# Side-chain chemistry at a minibinder interface with a bacterial FMN reductase-like protein

The site on this bacterial NADPH-dependent FMN reductase-like domain-containing protein posed a mixed chemical problem: covering a helical stretch of aromatic and aliphatic side chains while satisfying the charged and polar groups around it. A 75-residue minibinder met this surface mainly through its second and third helices. All structures and binding effects described here were computed, not measured.

Target sequence: MGHTEENEYLPQHQRRRNIHKLSNEGGKYKKCLCFYLIVITSIKEIIMRIFAVNGSPNRDGNSATLTRILLDAAKAKGAQIDYVNIYDYKVTDVWENYFGDALYKKFEKAEDDDMPLLKDKMASADIILLASPIYWYQLSGKLKTFVDRWTDTINPDFSSDLRGKGLALVSTHTGVNAINASNILQLAMDSTAEFLGMQWLGGIECSSKMPFTTGRNAGHEIIAADFGEKLAQGQNLLGAPVFG

Starting binder sequence: MRHFEKLDAEEMARILKEFEAANEEERMEIFEDVAKGLIAQMKEMKRKGDPDATEFALNAGILMDRMLQIMIDNA

Each variant was built on and compared with the current lead, initially the starting binder. Mutations always refer to the binder.

## 1. T54P

Binder Thr54, in the first turn of helix 3, rested against target Gly78. The T54P change was predicted to help binding, and the variant became the current lead. Pro54 lay against target Ile46, binder Pro51 reached target Gln233, and binder Glu55 formed a backbone-to-backbone hydrogen bond with target Lys77, although binder Leu58 left target Ile47. Proline suits the start of a helix and may have held this segment in a favorable conformation.

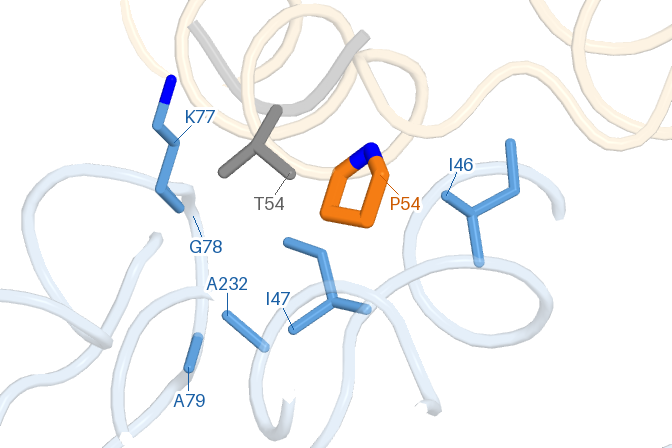
T54P near target Ile46, Lys77 and Gly78, with the old side chain gray, the new one orange and target residues blue. The close-ups each come from a single predicted structure, whose polar contacts are dashed; a bond that most other predictions lack is treated as absent in the text.

## 2. P54L

Binder Pro54 contacted target Ile46. The P54L variant was expected to bind more weakly than the current lead. Leucine touched target Ile46 and Ile47, but neighboring contacts with target Lys77, Gly78 and Gln233 disappeared. Extra hydrophobic surface apparently could not replace proline's backbone constraint.

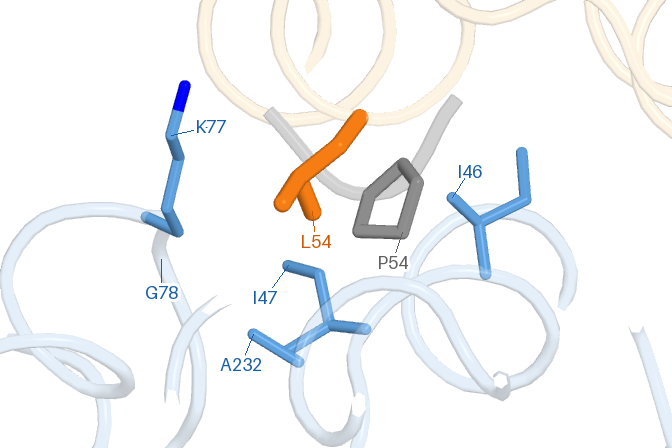
P54L beside target Ile46 and Ile47.

## 3. M28K and P54T

Binder Met28, in helix 2, lay against target Tyr29 and Cys32, and binder Pro54 against target Ile46. The predicted result of M28K with P54T was a loss in affinity. The lysine kept methionine's partners and hydrogen-bonded to the backbone of target Lys28, while threonine returned to target Gly78. Reversing T54P could explain the loss, leaving the lysine's own effect unresolved.

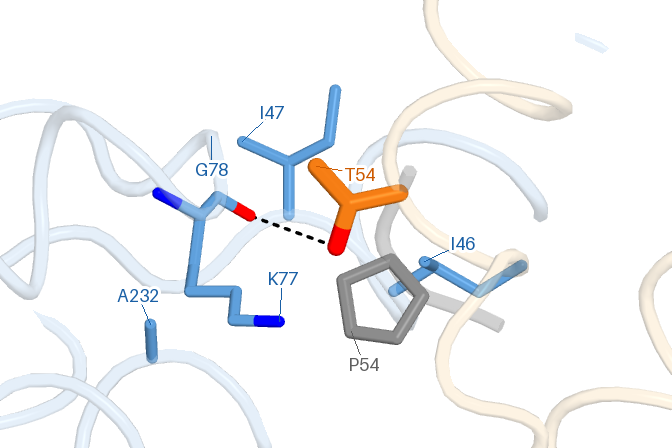
P54T beside target Ile46 and Gly78.

## 4. I62V and I72P

In binder helix 3, Ile62 grazed target Tyr9 and Leu10, and Ile72 contacted target Asn18 and Leu22. I62V with I72P yielded a binder modelled to grip less firmly. Valine made no persistent contact, proline met target Lys21 and Leu22, and distant contacts with target Lys77, Gly78 and Gln233 vanished. Proline this late in a helix may have disrupted backbone hydrogen bonding, though neither mutation was tested alone.

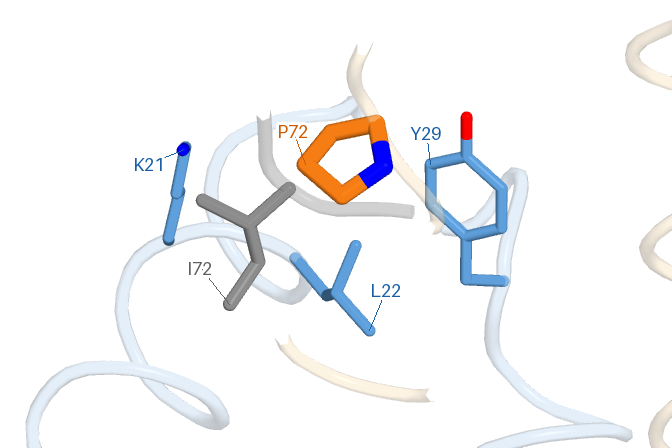
I72P near target Lys21 and Leu22, with the old binder superposed on the new pose.

## 5. A60E and I72R

Binder Ala60, in helix 3, brushed target Ile43, while binder Ile72 met target Asn18 and Leu22. Together, A60E and I72R were predicted to be detrimental. Glutamate lay against target Val39 and Ile43, arginine added target Lys21, and binder Met42 lost target Ser42 and Ile43. Placing charges against hydrophobic side chains plausibly cost more than the added contacts returned.

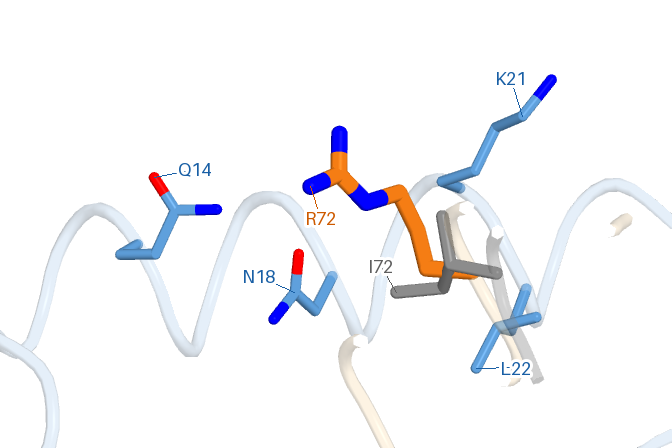
I72R beside target Asn18, Lys21 and Leu22.

## 6. M71T

Binder Met71, late in helix 3, touched target Tyr29 and Cys32. The M71T change was computed to be roughly neutral and was not retained. Threonine kept target Tyr29 and exchanged Cys32 for Leu22, which suggested an even trade in packing.

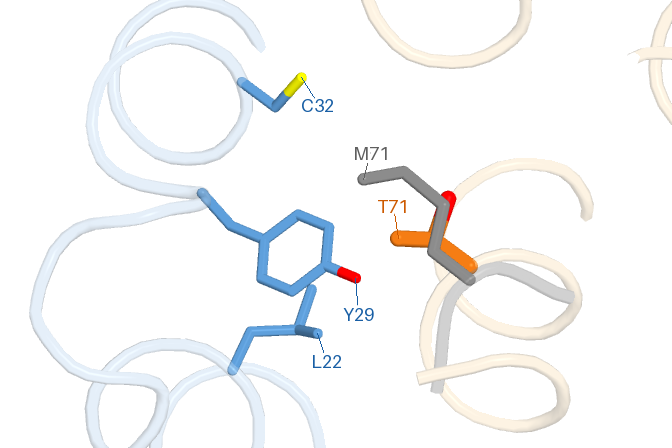
M71T among target Leu22, Tyr29 and Cys32.

## 7. P51L and D52K

Binder loop residue Pro51 met target Gln233 through packing and a backbone hydrogen bond, while binder Asp52 only skimmed it. The P51L/D52K variant was expected to show weaker binding than the current lead. Leucine kept the packing without the hydrogen bond, lysine found no lasting partner, and the backbone bond to target Lys77 was lost. The pair may have unsettled the entry into helix 3.

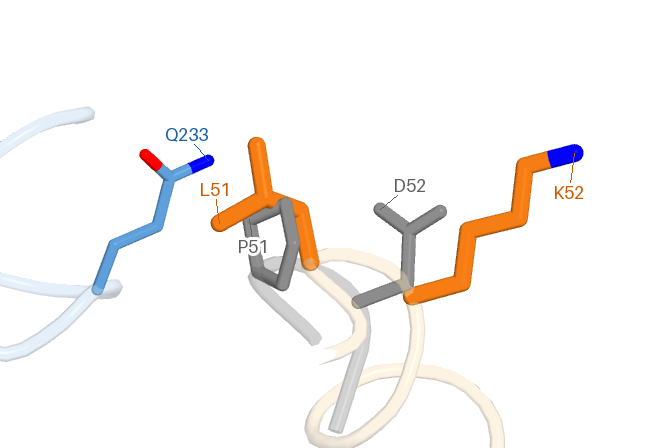
P51L and D52K near target Gln233.

## 8. P54V

Binder Pro54 sat against target Ile46. For P54V, the prediction pointed to a loss in affinity. Valine only grazed its surroundings, and the target Gln233 contact and Lys77 backbone bond disappeared despite new packing elsewhere. Like threonine and leucine, valine presumably lacked the ring's organizing effect.

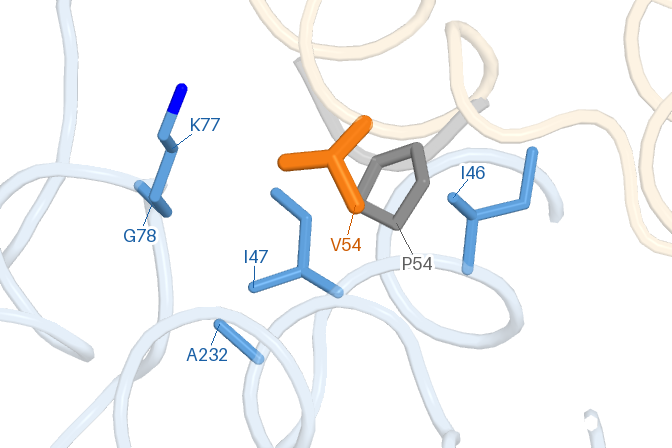
P54V among target Ile46, Lys77, Gly78 and Ala232.

## 9. M42V and D52H

Binder Met42, in helix 2, spanned target Ser42, Ile43 and Ile46, and binder Asp52 lightly touched target Gln233. M42V with D52H gave a binder predicted to hold the target less firmly. Valine reached only target Ser42, and histidine had no stable contact. Lost hydrophobic reach was a plausible cause, though the mutations were not separated.

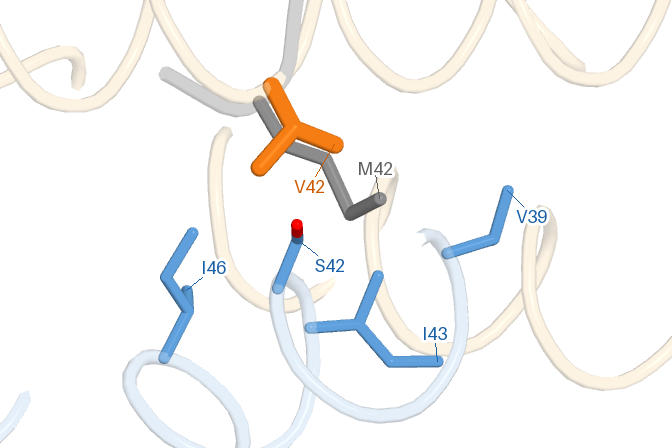
M42V facing target Ser42, Ile43 and Ile46.

## 10. E26Q and I72A

Binder Glu26, in helix 2, had no regular target partner, whereas binder Ile72 contacted target Asn18 and Leu22. Applied together, E26Q and I72A were predicted to be beneficial, and this variant became the current lead. Gln26 stayed off the interface. Ala72 kept both partners and gained a backbone hydrogen bond to target Lys21, while binder Met71 reached target Leu22 and binder Ile62 reached target Asn7 and Tyr9. Small, helix-favoring alanine may have let helix 3 settle closer, but removing the charge at position 26 could also have contributed.

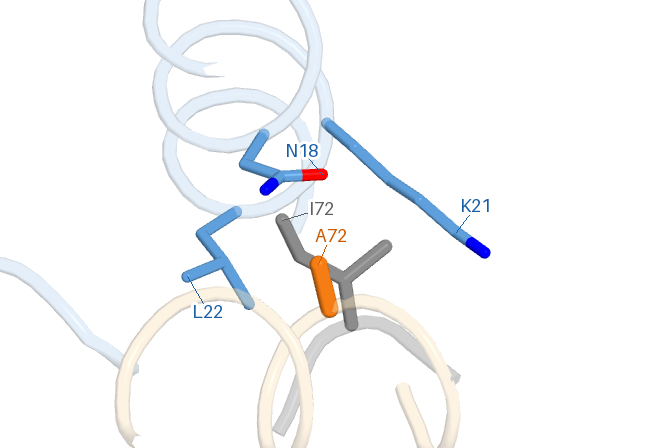
I72A beside target Asn18, Lys21 and Leu22.

## 11. A53I

Binder Ala53, early in helix 3, scarcely reached target Ile46. The A53I change was predicted to hurt binding severely. Isoleucine engaged that residue, but binder Lys46 lost both its packing there and its salt bridge with target Glu45, and binder Met42 left target Ser42. The branched side chain probably crowded helix 2 away.

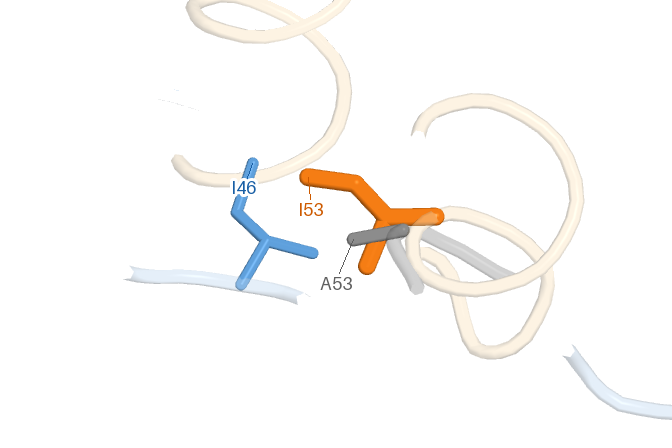
A53I beside target Ile46.

## 12. A57F and D65I

In binder helix 3, Ala57 nestled against target Ile43 and Ile46, while Asp65 formed a salt bridge with target Arg15 and hydrogen bonds to target Tyr36 and the Leu10 backbone. The A57F/D65I variant was expected to bind far more weakly than the current lead. It could not be placed reliably on the target, so its contacts were unknown. Crowding by phenylalanine, loss of the aspartate's polar network, or both could have been responsible.

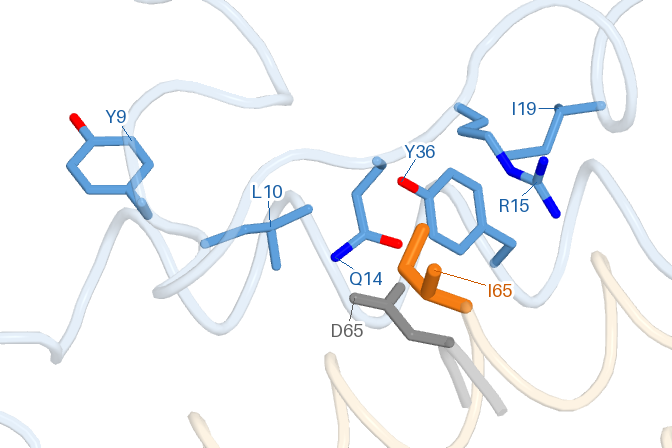
D65I with target Leu10, Arg15 and Tyr36.

## 13. Q69M

Binder Gln69, in helix 3, hydrogen-bonded to target Gln14 and Asn18. The computed outcome for Q69M was a large loss in affinity. Methionine only brushed those residues. Although similar in length, it lacks glutamine's amide, which suggested that hydrogen bonding mattered here.

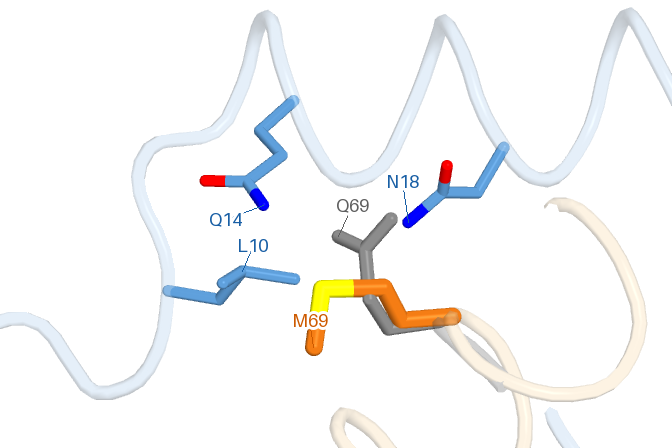
Q69M near target Gln14 and Asn18.

## 14. F31M and L58F

Binder Phe31, in helix 2, contacted target Cys32 and Tyr36, and binder Leu58, in helix 3, contacted target Tyr9 and Gly78. F31M with L58F yielded a binder modelled to grip far less firmly. Both positions kept their partners, and Phe58 added target Asn7 and a backbone hydrogen bond to Tyr9. Elsewhere, binder Lys46 left target Ile46 and binder Ala75 left target Glu25. These mixed changes did not explain so large a loss.

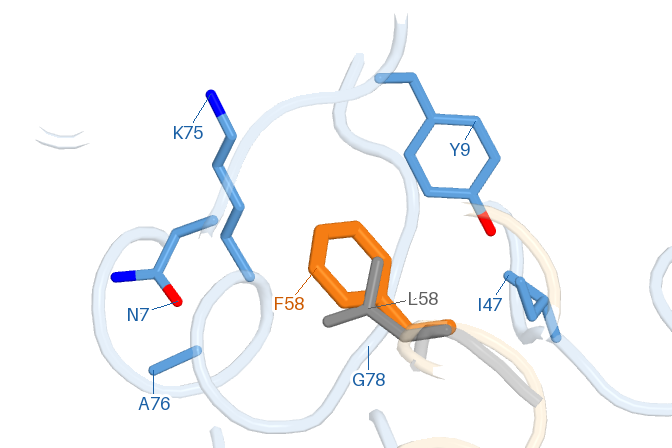
L58F among target Asn7, Tyr9 and Gly78.

## 15. P54V

Binder Pro54 still contacted target Ile46. Applied to the newer lead, P54V was predicted to be strongly detrimental. Valine again made only glancing contacts, the target Gln233 contact and Lys77 backbone bond vanished, and binder Lys46 left target Ile46. The recurrence supported a conformational role for proline.

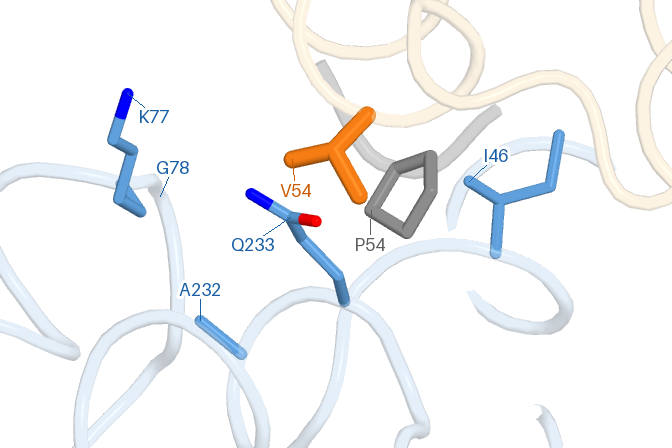
P54V near target Ile46, Lys77 and Gln233.

## 16. A35S and K46H

In binder helix 2, Ala35 lay against target Phe35, while Lys46 paired with target Glu45 and touched target Ile46. The A35S/K46H change was predicted to hurt binding greatly. Both new residues kept the packing, but the salt bridge disappeared, as did binder Met42's contact with target Ser42. Shorter, mostly neutral histidine was probably a poor substitute for lysine, and serine's hydroxyl may also have been costly to bury.

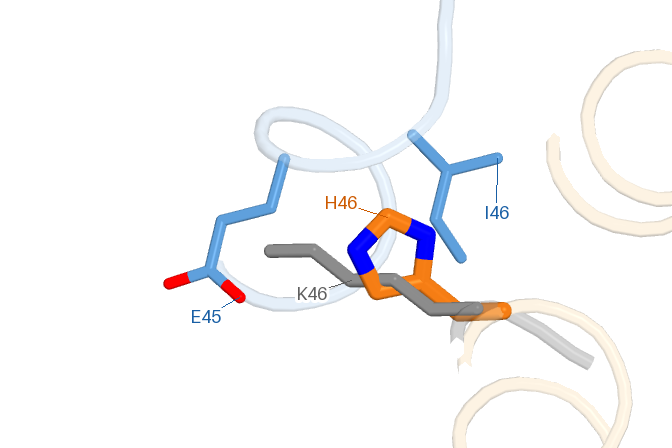
K46H beside target Glu45 and Ile46.

## 17. L58Y

Binder Leu58 touched target Tyr9 and Gly78. The L58Y variant was expected to show weaker binding than the current lead. Tyrosine kept both partners and added a backbone hydrogen bond to target Tyr9, so the contacts did not account for the loss.

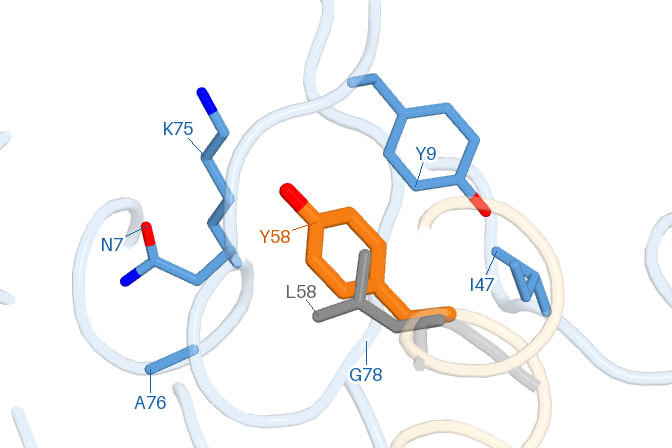
L58Y near target Tyr9 and Gly78.

## The final design and the target's preferences

The best design carried E26Q, T54P and I72A. It had a confidently modelled interface and was predicted to bind far better than the starting binder.

Final binder sequence: MRHFEKLDAEEMARILKEFEAANEEQRMEIFEDVAKGLIAQMKEMKRKGDPDAPEFALNAGILMDRMLQIMADNA

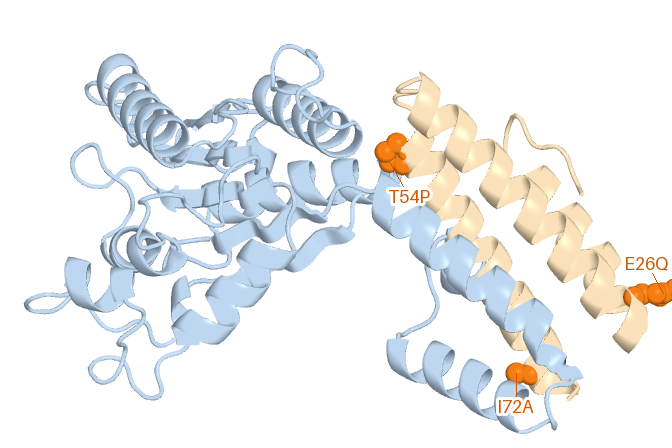
The whole final complex, with the target pale blue, the binder pale orange and side chains that differ from the start as orange spheres.

The predictions favored a hydrophobic binder face, with Met28, Phe31, Ala35, Ile39, Met42, Ala57, Met64 and Leu68 covering the target helix from Tyr29 to Ile46. Around it, they favored matched polar groups: a cation at binder position 46 for target Glu45, an amide at 69 for target Gln14 and Asn18, and a carboxylate at 65 for target Arg15 and Tyr36. Of these positions, only 69 was tested alone.

Along binder helix 3, the predictions preferred proline at 54, a small residue at 53, leucine over an aromatic ring at 58 and, on evidence from paired mutations, alanine at 72. Position 71 tolerated threonine. They disfavored added bulk near target Ile46, hydrophobic replacements for hydrogen-bonding groups and, less certainly, charges against hydrophobic patches or proline late in the helix.